Mutating a minibinder against a BadM/Rrf2 family regulator

The target is a BadM/Rrf2 family transcriptional regulator from Actinomycetes, possibly just one domain of it.

Target sequence: MRLSARTDYALRAVSELAAAPPGPVPAERIAAAQQIPRRFLDNILLQLRRAGLIHSMRGPEGGYWLARPAEEITLADVIGVIEGRPEFQEHGGYPGAAGPLAAVWAALREHEERLLAETTFAQIVAGR

Starting binder, the first template: DDELDEEEEEEEEELRRRRRRRDEDEDEDERFRDEDDREEDREELRSLEESLRRYRAHGGGEEQNAEIRFLQRQIRRLRRRL

Folding the sequences together gives this model.
């Protein structure tokens, strides 16, 4: 699986929020901890907020927090927000003796989709 | 005689400066918050309330309880401001 830099940064940002102590986390802290350029991070956080995965509050004690527990947010949730609904464009089939290759690729795609949908950010941060 | 008048004038001017500064601070903080600021407070309040519902529905241990306490504290602060 190939992740865009933007998707990778989004996964890092949500991981940092999932690992943080309770309360809002300032964007500066997320950027420093996960080595994310601020202009990318600010845009990513806006996108995640618009999708309802995170919330924010302003002010000197403000920042971001997960809208719901990390046990309820999956890798697929974040990837879906950043990438949009993925279209796994498998072309038709293979001719002749190569025909079974299509089934292999379909199985791999299905496994990937399931893994992403079943892996929560609580599992990610607990595995450190 | 002329000296007393000058001292009273200086003291009166200083009192006016102090009163004006205090009034300006009160006006900015209490009376001139614009509608954009109030709308932001309402959006923050909605977000906090939504999070509280989700964390309570999840149930859980000490980390969820600590997040619930943070959310409740901020909800109370925003409701007093609005």
């Amino acid at each position: 699986m190939r992740l865009s830099a933007r998707t990778d940064y989004a996964l890092r940002a949500v991981s940092e929020l999932a690992a943080a102590p309770p309360g809002p986390v300032p964007a500066e802290r997320i950027a420093a901890a996960q080595q994310i350029p601020r202009r990318f991070l600010d845009n990513i956080l806006l996108q995640l907020r618009r999708a309802g995965l995170i919330h924010s509050m302003r002010g000197p004690e403000g920042g971001y927090w997960l809208a719901r527990p990390a046990e309820e947010i999956t890798l697929a949730d974040v990837i879906g927000v950043i990438e949009g609904r993925p279209e796994f464009q498998e072309h038709g089939g293979y001719p002749g003796a190569a025909g079974p290759l299509a089934a292999v690729w379909a199985a791999l795609r299905e496994h990937e989709e399931r893994l992403l949908a079943e892996t929560t950010f609580a599992q990610i941060v607990a595995g450190r | 005689d002329d000296e007393l008048d000058e001292e009273e004038e200086e003291e009166e001017e200083e009192l006016r400066r102090r009163r004006r500064r205090r009034d300006e601070d009160e006006d900015e903080d209490e009376r001139f918050r614009d509608e954009d600021d109030r709308e932001e407070d309402r959006e923050e309040l909605r977000s906090l309330e939504e999070s509280l519902r989700r964390y309570r529905a999840h149930g859980g241990g000490e980390e969820q309880n600590a997040e619930i306490r943070f959310l409740q504290r901020q909800i109370r602060r925003l409701r007093r401001r609005l």

Nothing here is measured; every structure and every effect on binding is a computed prediction.

1. Q: Is this binder improved by L48W, E50W, H58K and F70L? A: It appears not; predicted binding worsens greatly. In helix 2, W48 leaves the target's W65 for H55, while W50 and K58 find target R68 and E71. In helix 3, the smaller L70 loses target G23. The binder's D37, E40 and D41 also let go of target R58, which may outweigh the gains.

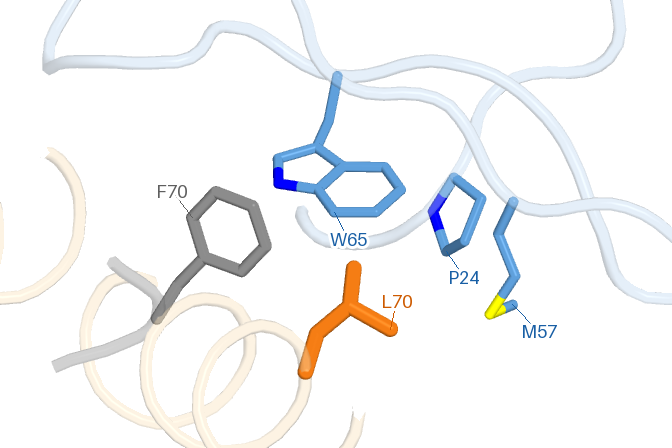
F70L by target P24, M57 and W65, with the old binder laid onto the new pose (old side chain gray, new orange, target blue). Throughout, dashed lines are the polar contacts of just the one model drawn; the text follows the consensus of the predictions, so the two can differ.

2. Q: What is the verdict on S51K, E63D, E67Q and F70M: help, hindrance or neither? A: A major hindrance, as modelled, with no reliable placement on the target. In the template, the binder's small S51 hydrogen-bonds to target W65 and the A67 backbone. A long lysine may not fit there, though any of these mutations could contribute.

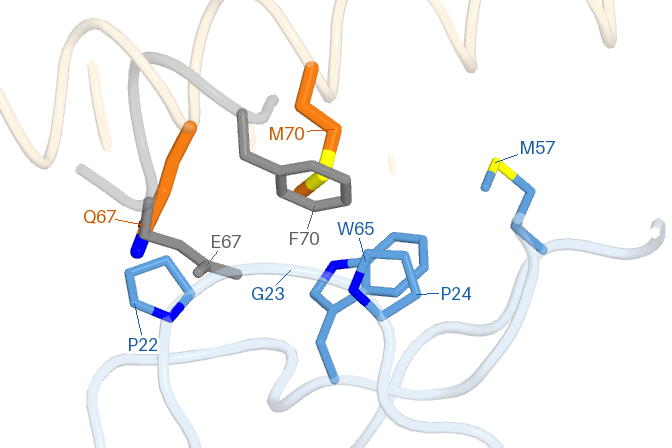
F70M and E67Q, with target P22, G23, P24, M57 and W65.

3. Q: In which direction does E50H push predicted binding? A: Upward. The glutamate in helix 2 only grazes the target's H55, whereas histidine hydrogen-bonds to it. Its ring can donate or accept such a bond, which plausibly suits this partner. This design becomes the template.

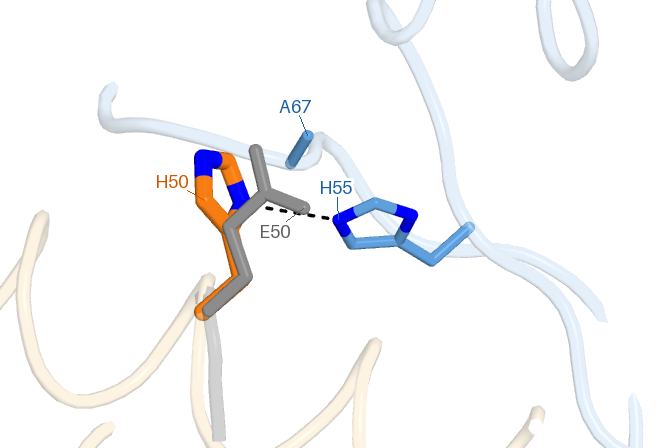
E50H, with target H55 and A67.

4. Q: How does F70W affect recognition of the target? A: Predicted recognition suffers badly. F70 rests against the target's G23, P24 and W65, but with tryptophan no dependable binding arrangement emerges. The larger ring may be hard to accommodate in this particular template.

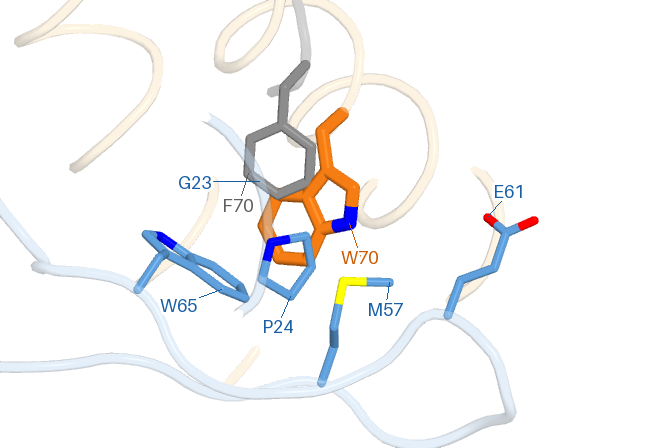
F70W laid onto the earlier design's pose, with target G23, P24, M57, E61 and W65.

5. Q: Do D2N and E67M improve the binder? A: It appears so; predicted binding strengthens. Binder position 2 has no lasting target contact, while M67, like the glutamate before it, lies against target P22. A nonpolar side chain probably suits that proline better, although neither mutation is tested alone. Both enter the template.

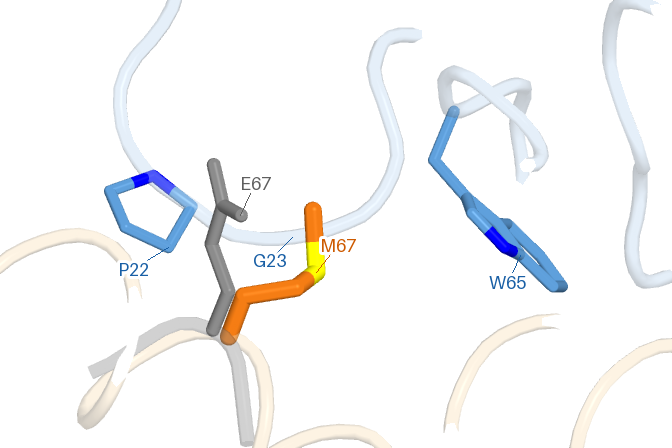
E67M, with target P22, G23 and W65.

6. Q: Are E44D and E63P a help, a hindrance or neither? A: A large hindrance, by prediction. The binder's E44 touches target M57 and holds R58 by both a salt bridge and a backbone hydrogen bond. The shorter aspartate does none of this, and binder D37, E40 and D41 lose R58 too. Reach seems to matter, though proline may also disturb helix 3.

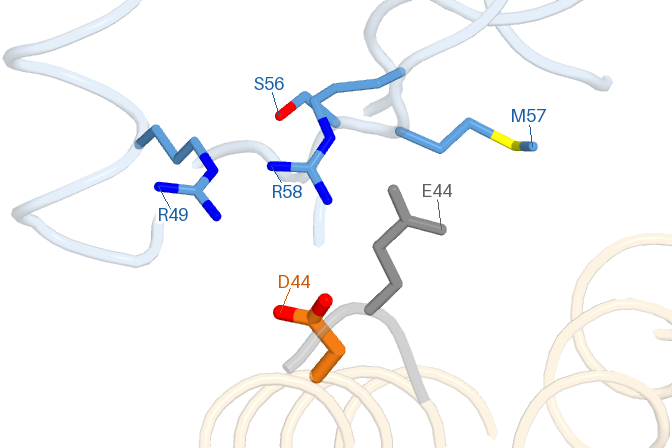
E44D, with target R49, S56, M57 and R58.

7. Q: Which way does L48H move computed binding? A: Sharply downward. Histidine still sits against the target's W65, but a polar ring is probably a poorer partner than leucine for that hydrophobic surface. Elsewhere, binder E43 loses its salt bridge to target R49, while binder E63 settles against target P22.

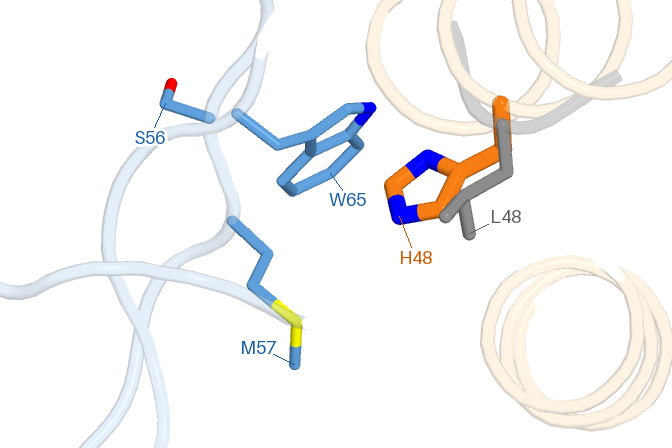
L48H, with target S56, M57 and W65.

8. Q: What does Y55W do to recognition? A: In the model, it suffers greatly. The binder's Y55 hydrogen-bonds to the backbone of target L66 and R68 while lying against R68 and P69. Tryptophan keeps the packing and the L66 bond but loses the R68 bond. Binder D37 and E40 also release target R58, and E43 releases R49, so the bulkier ring may shift the whole helix.

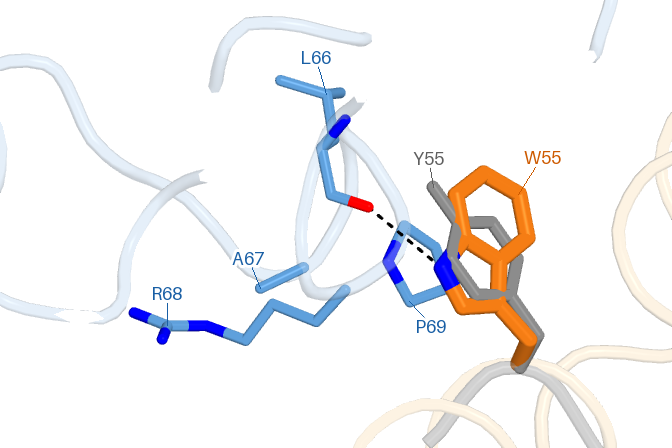
Y55W, with target L66, A67, R68 and P69.

9. Q: Is the binder improved by E40V, R54V, Y55F and E63A? A: It appears not; predicted binding is far weaker. V40 and V54 cannot form the old salt bridges to target R58 and E72, and F55 lacks the hydroxyl that bonds to the target backbone. A63 stays marginal. Several polar links vanish together, so no single mutation can take the blame.

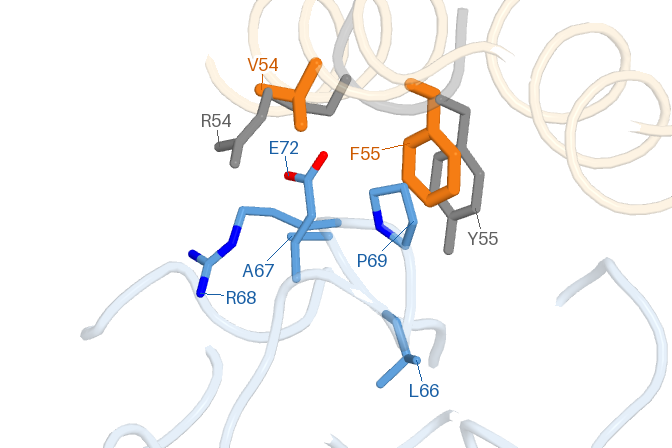
Y55F and R54V, with target L66, A67, R68, P69 and E72.

10. Q: What is the verdict on D37E, E40F, H50E and R54Y? A: A serious hindrance to modelled binding. E37 keeps its charge yet loses target R58, and F40 only brushes that arginine. Y54 still lies against target R68 but gives up the E72 salt bridge. Binder H50, only lightly engaged in this template, becomes a glutamate with no stable contact. The lost charge pairs are a likely cost.

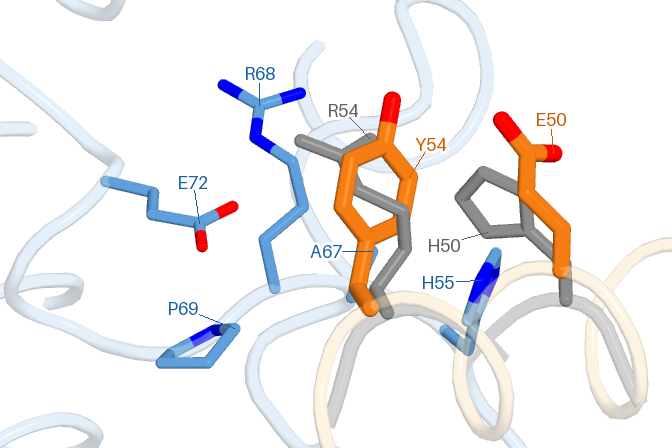
R54Y and H50E, with target H55, A67, R68, P69 and E72.

11. Q: Where do D5S, D37V, E40Y and S47Q push predicted binding? A: Far downward. Binder position 5 stays clear of the target, and Q47 adds a backbone hydrogen bond with target H55. But V37 and Y40 remove acids that pair with target R58, and binder D41 loses its bridge as well. That damage could mask any benefit from the glutamine.

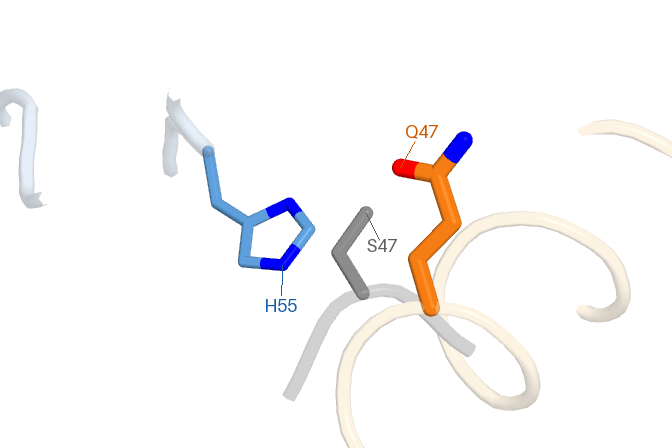
S47Q, with target H55.

12. Q: How is recognition affected by D37Y, E40D, H50N and A66S? A: It is predicted to suffer heavily. Y37, D40 and N50 make no lasting target contact, while S66 stays against target P22 as alanine did. D40 is still acidic yet misses target R58, hinting that length matters alongside charge, though the neighbouring mutations confound the comparison.

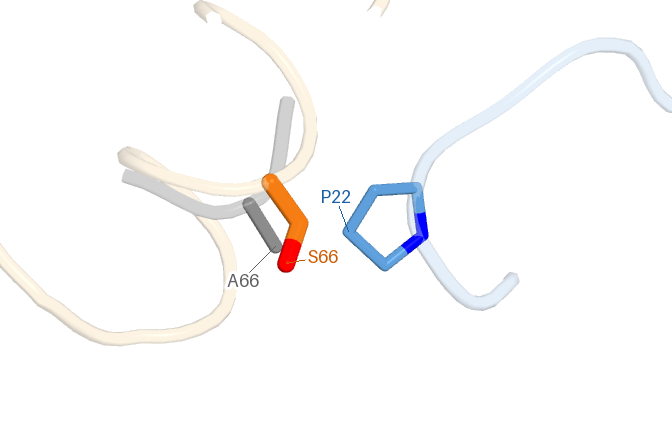
A66S, with target P22.

13. Q: Do L15Y, S47Q, Q64N and F70W improve the binder? A: It appears so; computed binding rises. Q47 keeps its contact with target H55 and hydrogen-bonds to the S56 backbone, which serine does not reach. W70 covers target G23, P24 and M57 and adds W65. Y15 has no stable contact, and N64 loosens from target P69. The gain comes despite binder E43, L71 and Q74 losing hold of target R49, W65 and M57, respectively.

F70W alone fares badly in step 4, so its value seems to depend on its surroundings, which now also include M67. No single mutation earns the credit, and all four enter the template.

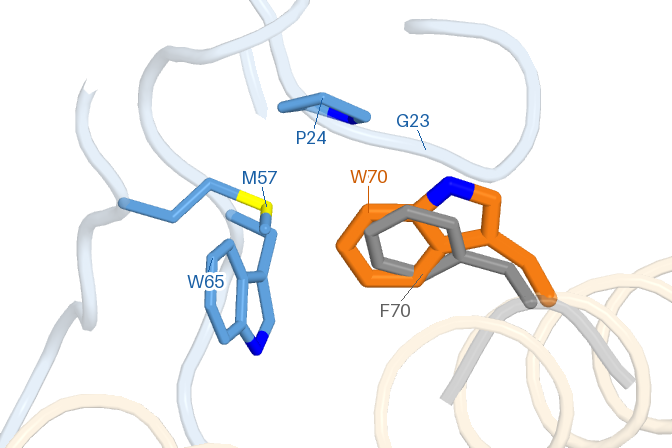
F70W, with target G23, P24, M57 and W65.

14. Q: Is D23P a help, a hindrance or neither? A: Neither, really, as predicted. This helix 1 position makes no lasting target contact before or after, which may explain why even proline is tolerated. The template keeps D23.

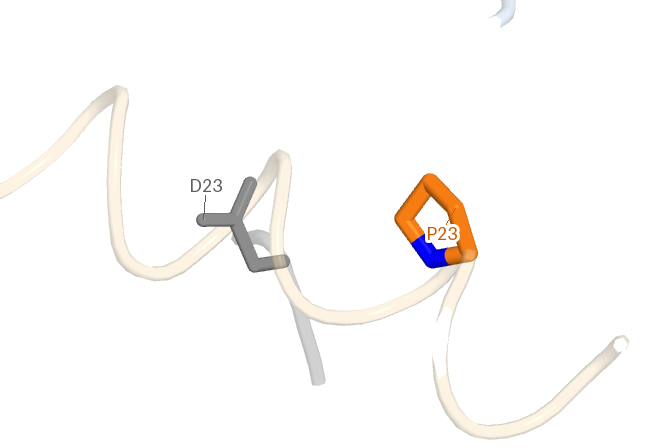
D23P, with the old binder laid onto the new pose and no target residue near enough to draw.

15. Q: In which direction do E44D, S51G, R54Q and A66H push binding? A: Steeply downward, in the prediction. D44 keeps a salt bridge to target R58 but loses its backbone and M57. G51 forfeits the hydrogen bonds to target W65 and A67, and glycine can weaken a helix. Q54 drops the bridge to target E72, while H66 stays on P22. Binder H50 also loses its bond to target H55, so the cost may be widely shared.

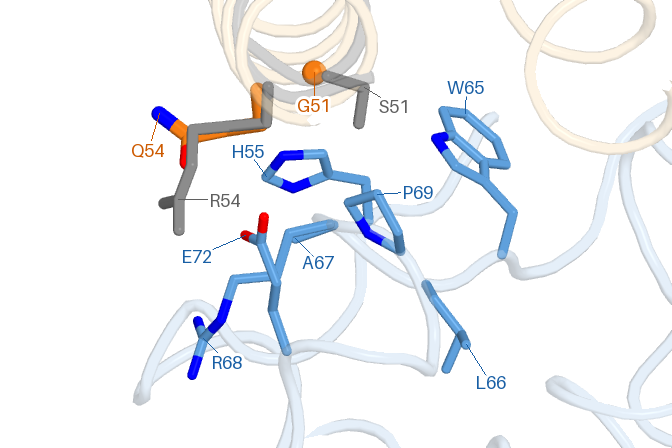
R54Q and S51G, with target H55, W65, L66, A67, R68, P69 and E72.

16. Q: What does R22N do to recognition? A: Modelled recognition looks essentially the same. Neither side chain at this helix 1 position engages the target steadily, so removing the charge breaks no interface contact. The template is unchanged.

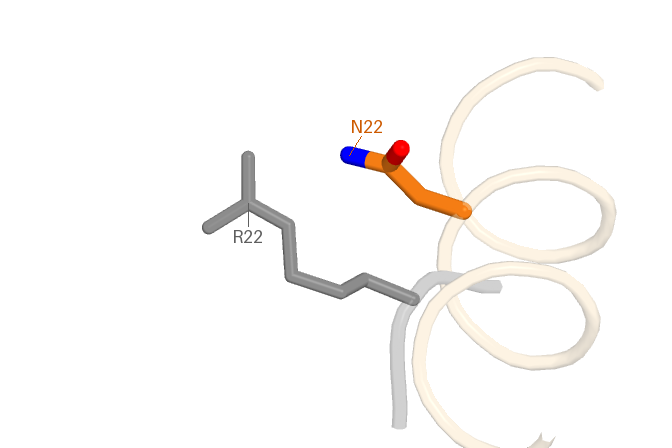
R22N, with the old binder laid onto the new pose and no target residue in range.

17. Q: Is the binder improved by E12L? A: It appears not; predicted binding hardly changes. Like the glutamate, this helix 1 leucine finds no regular partner on the target, so its hydrophobic surface presumably goes unused. It is not carried forward.

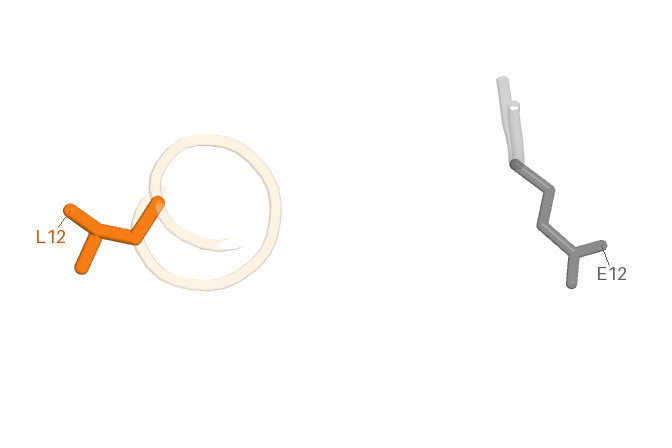
E12L, with the old binder laid onto the new pose and no target residue close by.

18. Q: What is the verdict on L48F, Y55F, A66E and L71Q? A: A severe hindrance to predicted binding. F48 adds target M57 to its W65 contact, but F55 again loses the bonds to the target backbone. E66 puts a charge against target P22, and Q71 remains peripheral. Binder S51 and M67 lose their links to target W65, and H50 its bond to H55, suggesting that the central fit is disturbed.

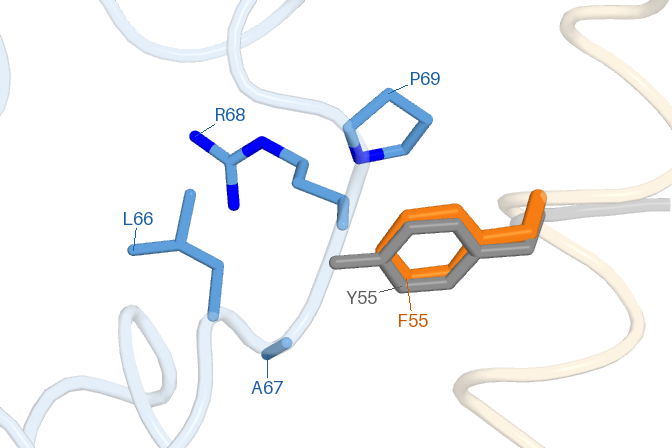
Y55F, with target L66, A67, R68 and P69.

19. Q: Which way do E12L and R18Y move computed binding? A: Nowhere; it stays about level. L12 again lacks a partner. Y18 reaches from helix 1 to lie against target R58, but binder E40 loses its salt bridge to that arginine, and the two effects may cancel. The template stands.

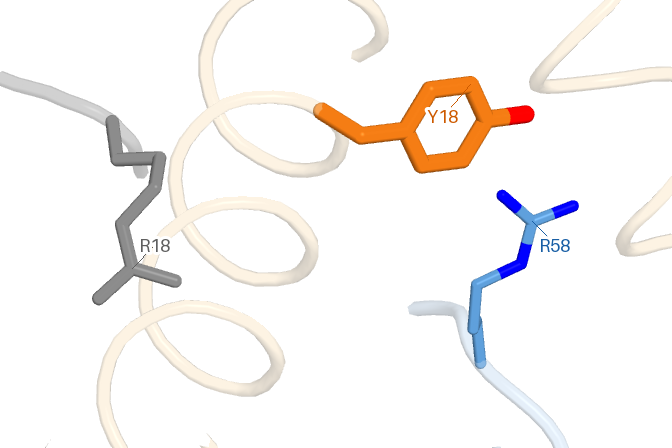
R18Y and target R58, with the old binder laid onto the new pose.

The best design is the template from step 13, carrying D2N, L15Y, S47Q, E50H, Q64N, E67M and F70W. It is predicted to bind far better than the starting binder, with a confidently modelled interface.

Final sequence: DNELDEEEEEEEEEYRRRRRRRDEDEDEDERFRDEDDREEDREELRQLEHSLRRYRAHGGGEENNAMIRWLQRQIRRLRRRL

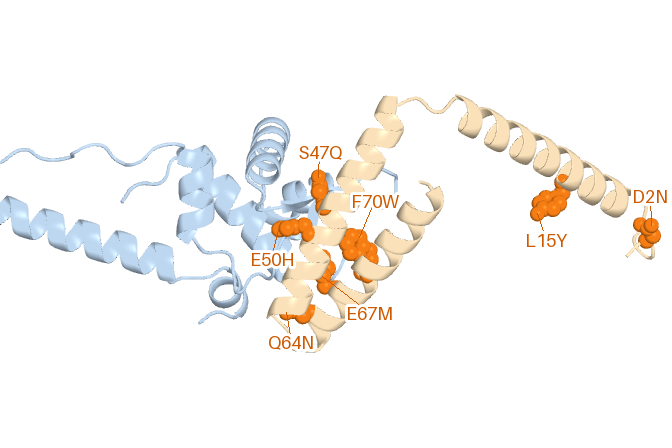
The whole final complex, with the target pale blue, the binder pale orange and side chains that differ from the start as orange spheres.

What does this target want? The predictions favor a helix 2 that surrounds target R58 with acids: D37, E40, D41 and E44, with glutamate's reach at 40 and 44. Further along, they favor polar Q47 and H50 by target H55 and S56, hydrophobic L48 on target W65, and a small hydrogen-bonding S51. Binder Y55 supplies a ring and a hydroxyl for the target's L66 to P69 stretch, while binder R54 and H58 engage target E72.

On helix 3, the predictions favor nonpolar cover for the target's P22 to P24 loop and W65: A66, M67 and an aromatic residue at 70, with tryptophan supported only alongside its companion mutations. They argue against histidine at 48 and tryptophan at 55 and, less directly, against removing or shortening the acids, replacing S51 or R54, or dropping the hydroxyl of Y55. Mutations at 12, 18, 22 and 23 in helix 1 make little predicted difference.